Designing a minibinder against Immunity protein 70

The target is Immunity protein 70, or possibly one domain of it.

Target sequence: MAVGFSVDIFFYEAGHPDFLHSFFSTISYHTEPEGWGTKYPLLMQDLYFKKLNWKDAPEALRNVEEIRGVLNKLSPSEVVWDIENVSKQPPWKDKIPNKITSLANYHMIQGTIFLDLLKHALEKSAEYKVDVIIEKLGR

Starting binder, 70 residues: QSEEEEEEEEKEFELAQQYLEQAMELMEEGNIEAVLKLLEQAQKIFPDNETAMLSIRRVRRKAEARRQSQ

Predicted complex (target, then binder):
């Protein structure tokens, strides 16, 4: 079962739901000191729980670049697997590939980092005027 | 998963995106038969790529719906 960002016909696979949750947990933990969705509600509330309106995609793109800047200064060891249980460790913590040099490129699938998957989805959303959703695909 | 397998998957993803974007351009031009032909080519290239096949099926459904409305 894969989860990903969906924009009309385009689907940007992020893999297992727990890994996608880790991506959002890591963002919130390191960029939102006052709590989930308090600084980046378009991503952490609209997209994560409902849908992102395509008219908001340009602002969300700016959010992604701010987040990239913060995460790029942080060690991969600072990944947060589950913000509701910060002590929980990822199953592969000791097997981080050498090419992963920061939290900005920690989460990746098939050679593409999640920040870029999200960026692509947001770009398509603005271009095609279609909302972004996170959905699970069983096939 | 090796670095070579990840690089091949990334190249396949980029190629699939190119096919899908071209199909959507043809769809906007109203050339539905060209869309369907392009999707047949893409399907032969990416038969085991589940995410590409999903997008291919989505475009095909749109193209078939437009053809039937005529």
């Amino acid at each position: 079962m894969a989860v990903g960002f969906s924009v009309d016909i385009f689907f940007y696979e992020a893999g297992h739901p727990d890994f996608l949750h880790s991506f959002f947990s890591t963002i919130s933990y390191h960029t939102e000191p006052e709590g989930w969705g308090t600084k980046y509600p378009l991503l952490m509330q609209d997209l994560y729980f409902k849908k992102l309106n395509w008219k908001d995609a340009p602002e969300a793109l700016r959010n992604v670049e701010e987040i990239r800047g913060v995460l790029n200064k942080l060690s991969p060891s600072e990944v947060v697997w589950d913000i509701e249980n910060v002590s929980k460790q990822p199953p592969w913590k000791d097997k981080i590939p050498n090419k992963i040099t920061s939290l900005a490129n920690y989460h990746m699938i098939q050679g593409t980092i999640f920040l870029d998957l999200l960026k692509h989805a947001l770009e398509k959303s603005a271009e095609y005027k279609v909302d972004v959703i996170i959905e699970k695909l069983g096939r | 998963q090796s670095e070579e397998e990840e690089e091949e998957e990334e190249k396949e993803f980029e190629l699939a995106q190119q096919y899908l974007e071209q199909a959507m351009e043809l769809m906007e031009e109203g050339n539905i038969e060209a869309v369907l032909k392009l999707l047949e080519q893409a399907q032969k290239i990416f038969p085991d790529n589940e995410t590409a096949m999903l997008s291919i099926r989505r475009v095909r459904r749109k193209a078939e719906a437009r053809r039937q409305s005529q």

The site includes the target's strand and loop residues from S6 to E13, loops around K99 and Q110, helix residues K124 and Y128, and the stretch from E135 to R139. The binder meets it with helices 1 and 3. All structures and binding effects here come from computation, not experiment.

Round 1. E10F/E21K changes two glutamates on helix 1 of the starting design. E10 grazes the target's Q110–T112 loop, while E21 packs against target F10 and forms a salt bridge with K124. The variant is predicted to bind worse and is dropped. It has no reliable pose, but putting a lysine opposite K124 plausibly turns attraction into repulsion.

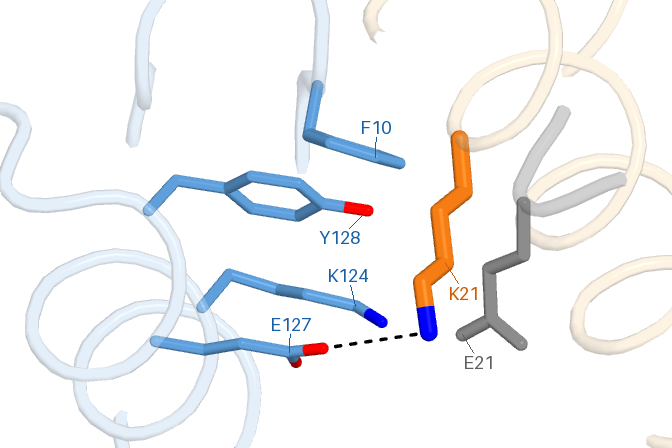
E21K near target F10, K124, E127 and Y128, with the old side chain gray, the new one orange and target residues blue. Here and below, any dashes link polar atoms that lie close in one sampled model; some don't hold up in repeat predictions, and the text doesn't count them.

Round 2. In E9Y/R58L, the binder's E9 rests against target Q110. R58, on helix 3, hydrogen-bonds to target S6 and the D8 backbone, packs on I9 and pairs with E135. The result is expected to be a weaker binder. Its placement is uncertain, though leucine could supply none of arginine's polar contacts.

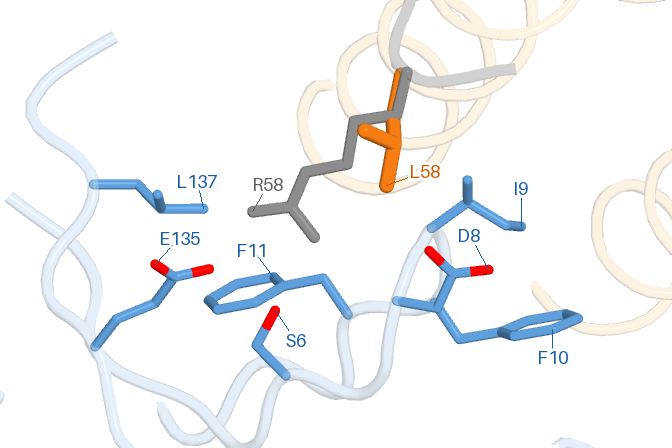
R58L, overlaid on the starting pose, with target S6, D8–F11, E135 and L137.

Round 3. E9S/R58Q puts shorter, neutral polar side chains at the same positions, which face target Q110 and the S6/E135 region. This is expected to hurt, and no dependable pose emerges. Glutamine can donate hydrogen bonds but may lack the reach and charge to replace arginine.

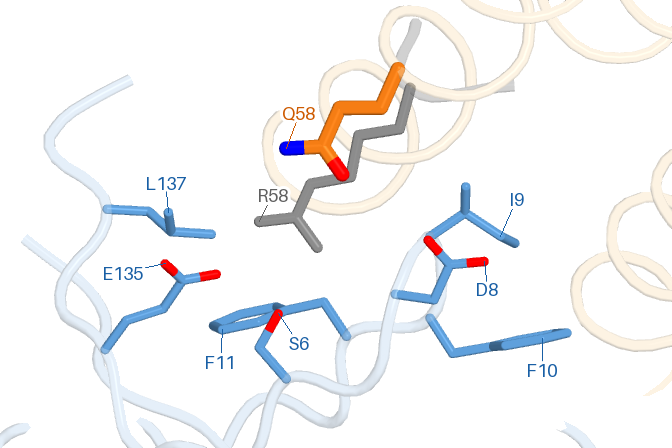
R58Q on the starting pose, beside target S6, D8–F11, E135 and L137.

Round 4. E21Y/M24F places aromatic rings on helix 1, replacing the partner of target K124 and a methionine that lies against target I9. Predicted binding is worse, without a trustworthy pose. Tyrosine cannot keep the salt bridge, and the rings may also crowd the site.

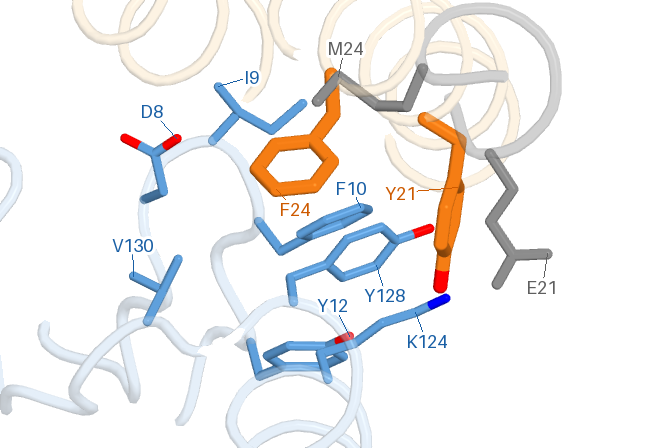
E21Y/M24F among target D8–F10, Y12, K124, Y128 and V130.

Round 5. E6S/R58M replaces the binder's salt-bridge partners for target K99 and E135. The pair is expected to hurt, and again the complex cannot be placed with confidence. Methionine is long and flexible like arginine, but it is uncharged, as is serine, so the lost charge pairs are a likely cause.

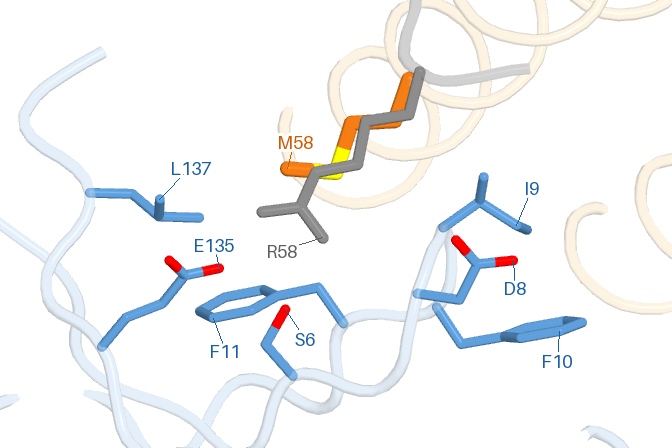
R58M, superimposed on the starting pose, near target S6, D8–F11, E135 and L137.

Round 6. E21L/M24L tries leucines where the binder touches target F10, K124 and I9. The variant is predicted to bind worse, with an unresolved pose, so the starting design remains the current lead. Lysine, tyrosine and leucine all give up the negative charge at position 21, a possible common cause, though each comes with a second substitution.

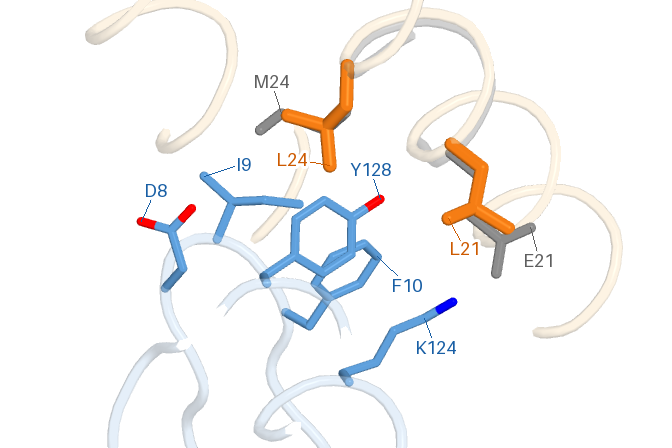
E21L/M24L with target D8–F10, K124 and Y128.

Round 7. E50K/L54F alters helix 3, where E50 only brushes target R139 and L54 packs against target F11 and L137. This is expected to be a much stronger binder and becomes the current lead. F54 keeps leucine's contacts and reaches G138, while K50 just skims L137. Binder S55 gains a hydrogen bond to the target backbone at F11, and R58 gains bonds at I9 and F10. The larger ring may fill the hydrophobic patch and seat the helix better, although the two substitutions are not tested separately.

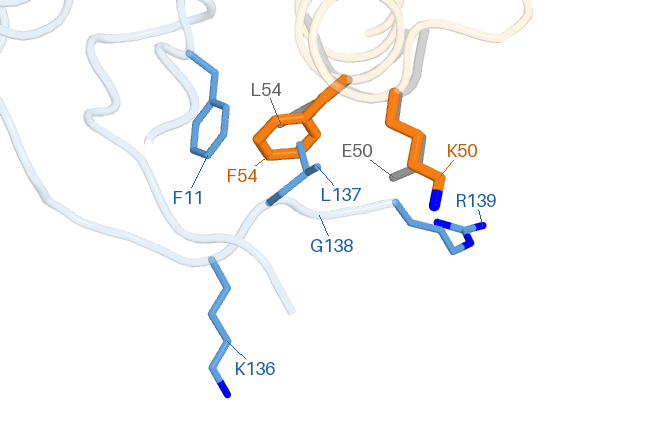
E50K/L54F beside target F11 and K136–R139.

Round 8. E6D/E10R shortens the acid paired with target K99 and reverses a charge at the fringe of the Q110–T112 loop. The pair is expected to help, and both are carried forward. D6 keeps the salt bridge and now packs against target G111, while R10 still makes only glancing contact. The shorter acid may let helix 1 nestle against the loop, but arginine could contribute too.

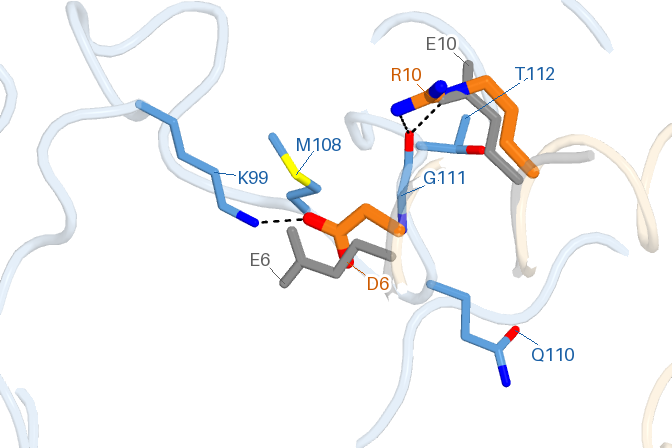
E6D/E10R near target K99, M108 and Q110–T112.

Round 9. Q17A/K50F replaces a glutamine hydrogen-bonded to target Y12 and the lysine skimming L137. The variant is predicted to bind far worse and is set aside. A17 has no lasting contact. F50 packs against target E13, I109 and Q110, and binder F13 reaches L117 and H120, but binder L20, M24 and T51 lose contacts with I9, Y128 and E13, respectively. The binder seems to shift, with the new packing failing to repay the losses.

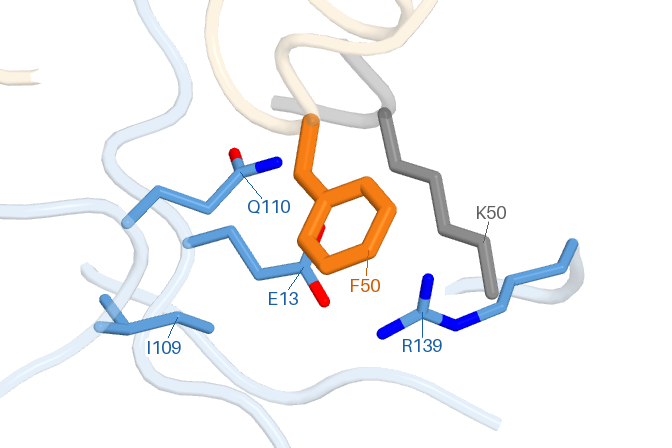
K50F with target E13, I109, Q110 and R139, the previous binder overlaid on the new pose.

Round 10. In L20G/T51N, the binder's L20 lies against target I9 and F10, and T51 packs on F11 while hydrogen-bonding to E13. These substitutions are expected to hurt badly. G20 hardly reaches the target, and N51 holds E13 but leaves F11. Binder S55 and R58 each lose a bond to the target backbone. Both substitutions remove nonpolar surface, and glycine may also loosen the helix.

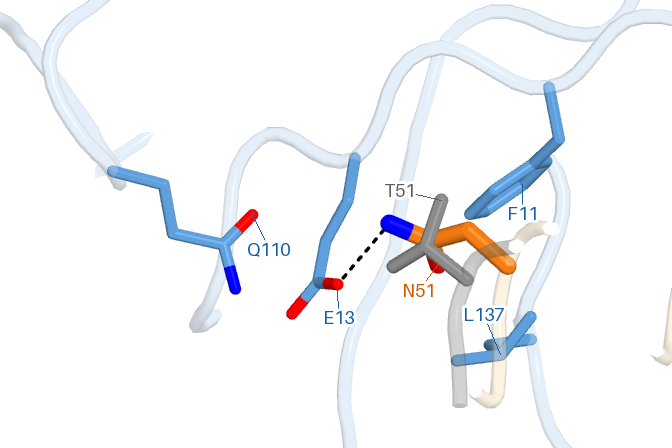
T51N near target F11, E13, Q110 and L137.

Round 11. K50F/T51N combines two earlier substitutions, at the lysine near target L137 and the threonine touching F11 and E13. A much weaker binder is expected. This time F50 finds no steady partner, and N51 again bonds to E13 without packing on F11. Binder F54, R57 and R58 lose contacts with G138, R139 and the I9 backbone, respectively. Threonine's methyl group may help seat helix 3, though N51 is never tested alone.

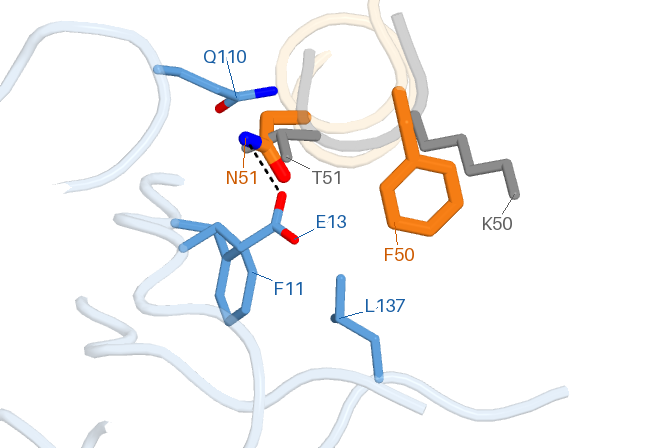
K50F/T51N with target F11, E13, Q110 and L137.

Round 12. F13L/M24F removes the binder's ring against target Y12 and adds one where methionine touches I9 and Y128. Binding is predicted to be much worse, so the current lead stands. L13 leaves Y12 and only grazes Q110. F24 adds packing on target F10, yet binder S55 and R58 each lose a backbone hydrogen bond. Leucine may be too small to reach Y12, or the bulkier F24 may displace the binder.

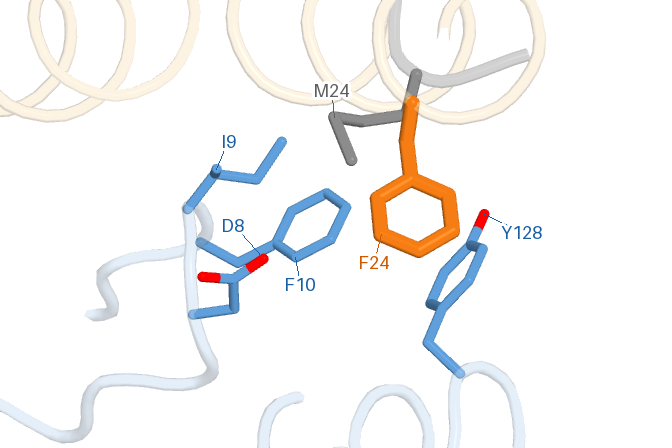
M24F beside target D8–F10 and Y128.

Round 13. E3D/D6Q changes two acids near target K99: E3 is barely in contact, while D6 forms the salt bridge and touches G111. Predicted binding is about the same, and neither is kept. D3 stays marginal, and Q6 hydrogen-bonds to K99 without touching G111. A neutral polar partner apparently can serve here.

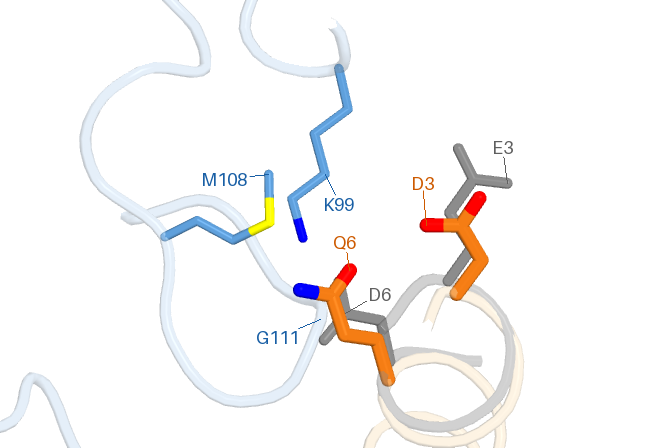
E3D/D6Q near target K99, M108 and G111.

Round 14. E9Y/L39I replaces the glutamate against target Q110 and a helix 2 leucine with no regular target contact. The variant is predicted to bind better and becomes the current lead. Y9 packs on Q110, as D6 now does, while I39 stays off the interface. Binder S55 loses its bond to the F11 backbone, and K62 its packing on I9. Tyrosine may offer Q110 a broader surface, but the contacts do not clearly explain the gain. Its appearance here does suggest that R58L was the trouble in round 2.

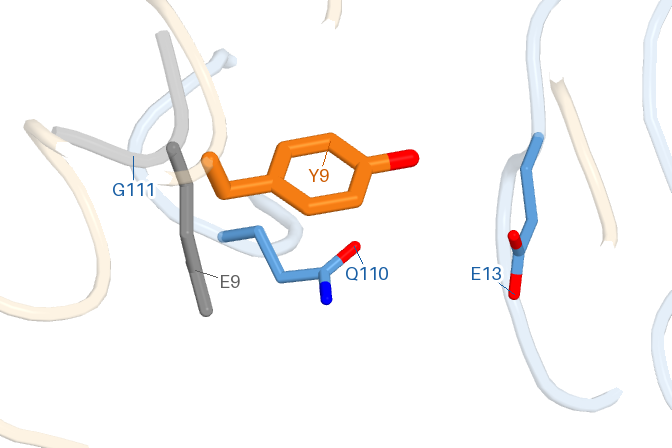
E9Y with target E13, Q110 and G111.

Round 15. F54V/R58H shrinks two helix 3 residues. F54 covers target F11 and L137–R139, and R58 links S6, the D8–F10 backbone and E135. The variant is expected to be a far weaker binder and yields no credible pose. Valine probably leaves the patch underfilled, while histidine, short and mostly neutral, is unlikely to reproduce arginine's network.

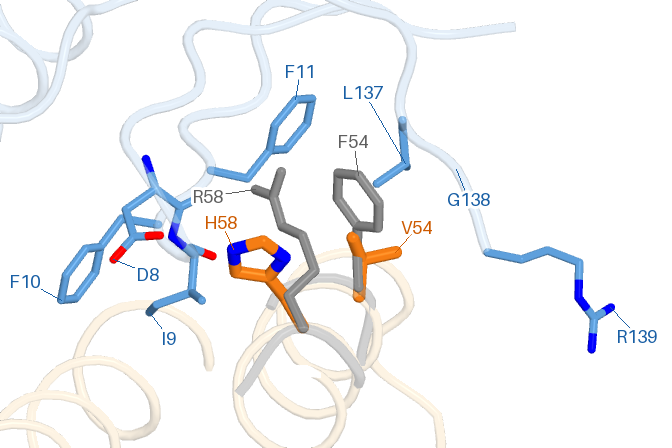
F54V/R58H, laid onto the current lead's pose, with target D8–F11 and L137–R139.

Round 16. L20G/I32E replaces the leucine on target I9 and a helix 2 isoleucine that makes no steady target contact. This is expected to hurt considerably and is not adopted. G20 scarcely touches I9 and F10, and E32 stays clear of the target. Binder Q17 gains packing on F10 and Y12, but R58 loses its bonds to the I9 and F10 backbone. The echo of round 10 points toward glycine, although E32 might disturb the binder's fold.

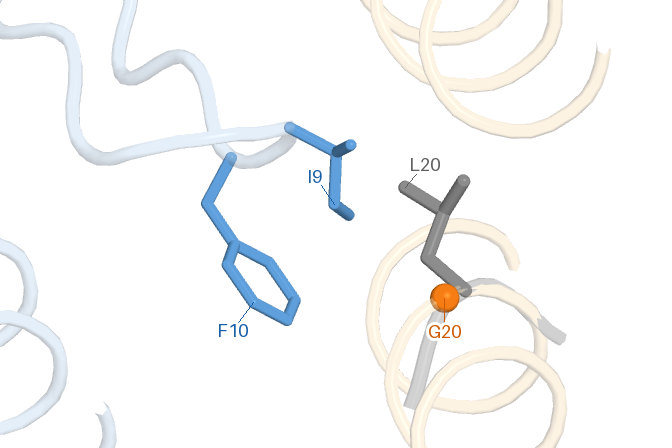
L20G next to target I9 and F10.

The best design is the one from round 14. It carries E6D/E9Y/E10R/L39I/E50K/L54F and is predicted to bind far better than the start, with a confidently modelled interface.

Final sequence: QSEEEDEEYRKEFELAQQYLEQAMELMEEGNIEAVLKLIEQAQKIFPDNKTAMFSIRRVRRKAEARRQSQ

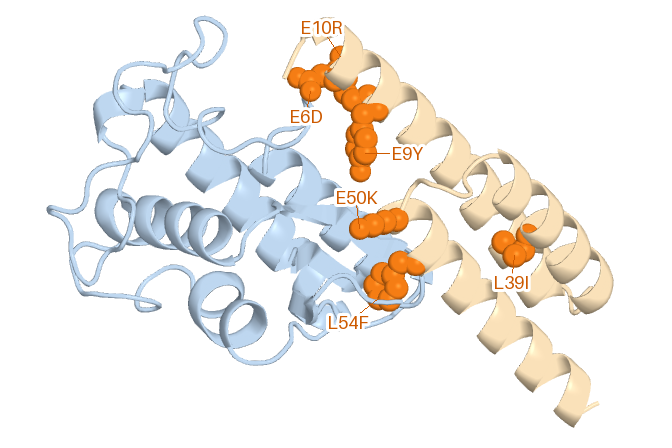
The final complex, with the target pale blue, the binder pale orange and side chains that differ from the start as orange spheres.

What does this target want? With the caveat that every substitution came in a pair, the predictions favor arginine at binder position 58, bonding to target S6, E135 and the D8–F10 backbone, beside a large aromatic at 54 covering F11 and L137–R139. They also favor keeping the small, polar T51 near target E13.

On helix 1, they favor hydrophobic L20 and M24 against target I9 and F10, an acid at 21 for K124, and an aromatic at 13 and a hydrogen-bonding Q17 for Y12. Position 6 suits an acid or amide facing K99, while Y9 and R10 fit along the Q110–G111 loop, where R10 ends up bonded to the backbone.

The changes to avoid, by these predictions, are replacing R58, removing the charge at 21, shrinking 13, 17, 20 or 54, and putting asparagine at 51. Extra bulk needs care too: phenylalanine at 24 or 50 can add contacts, yet appears only in variants predicted to bind worse.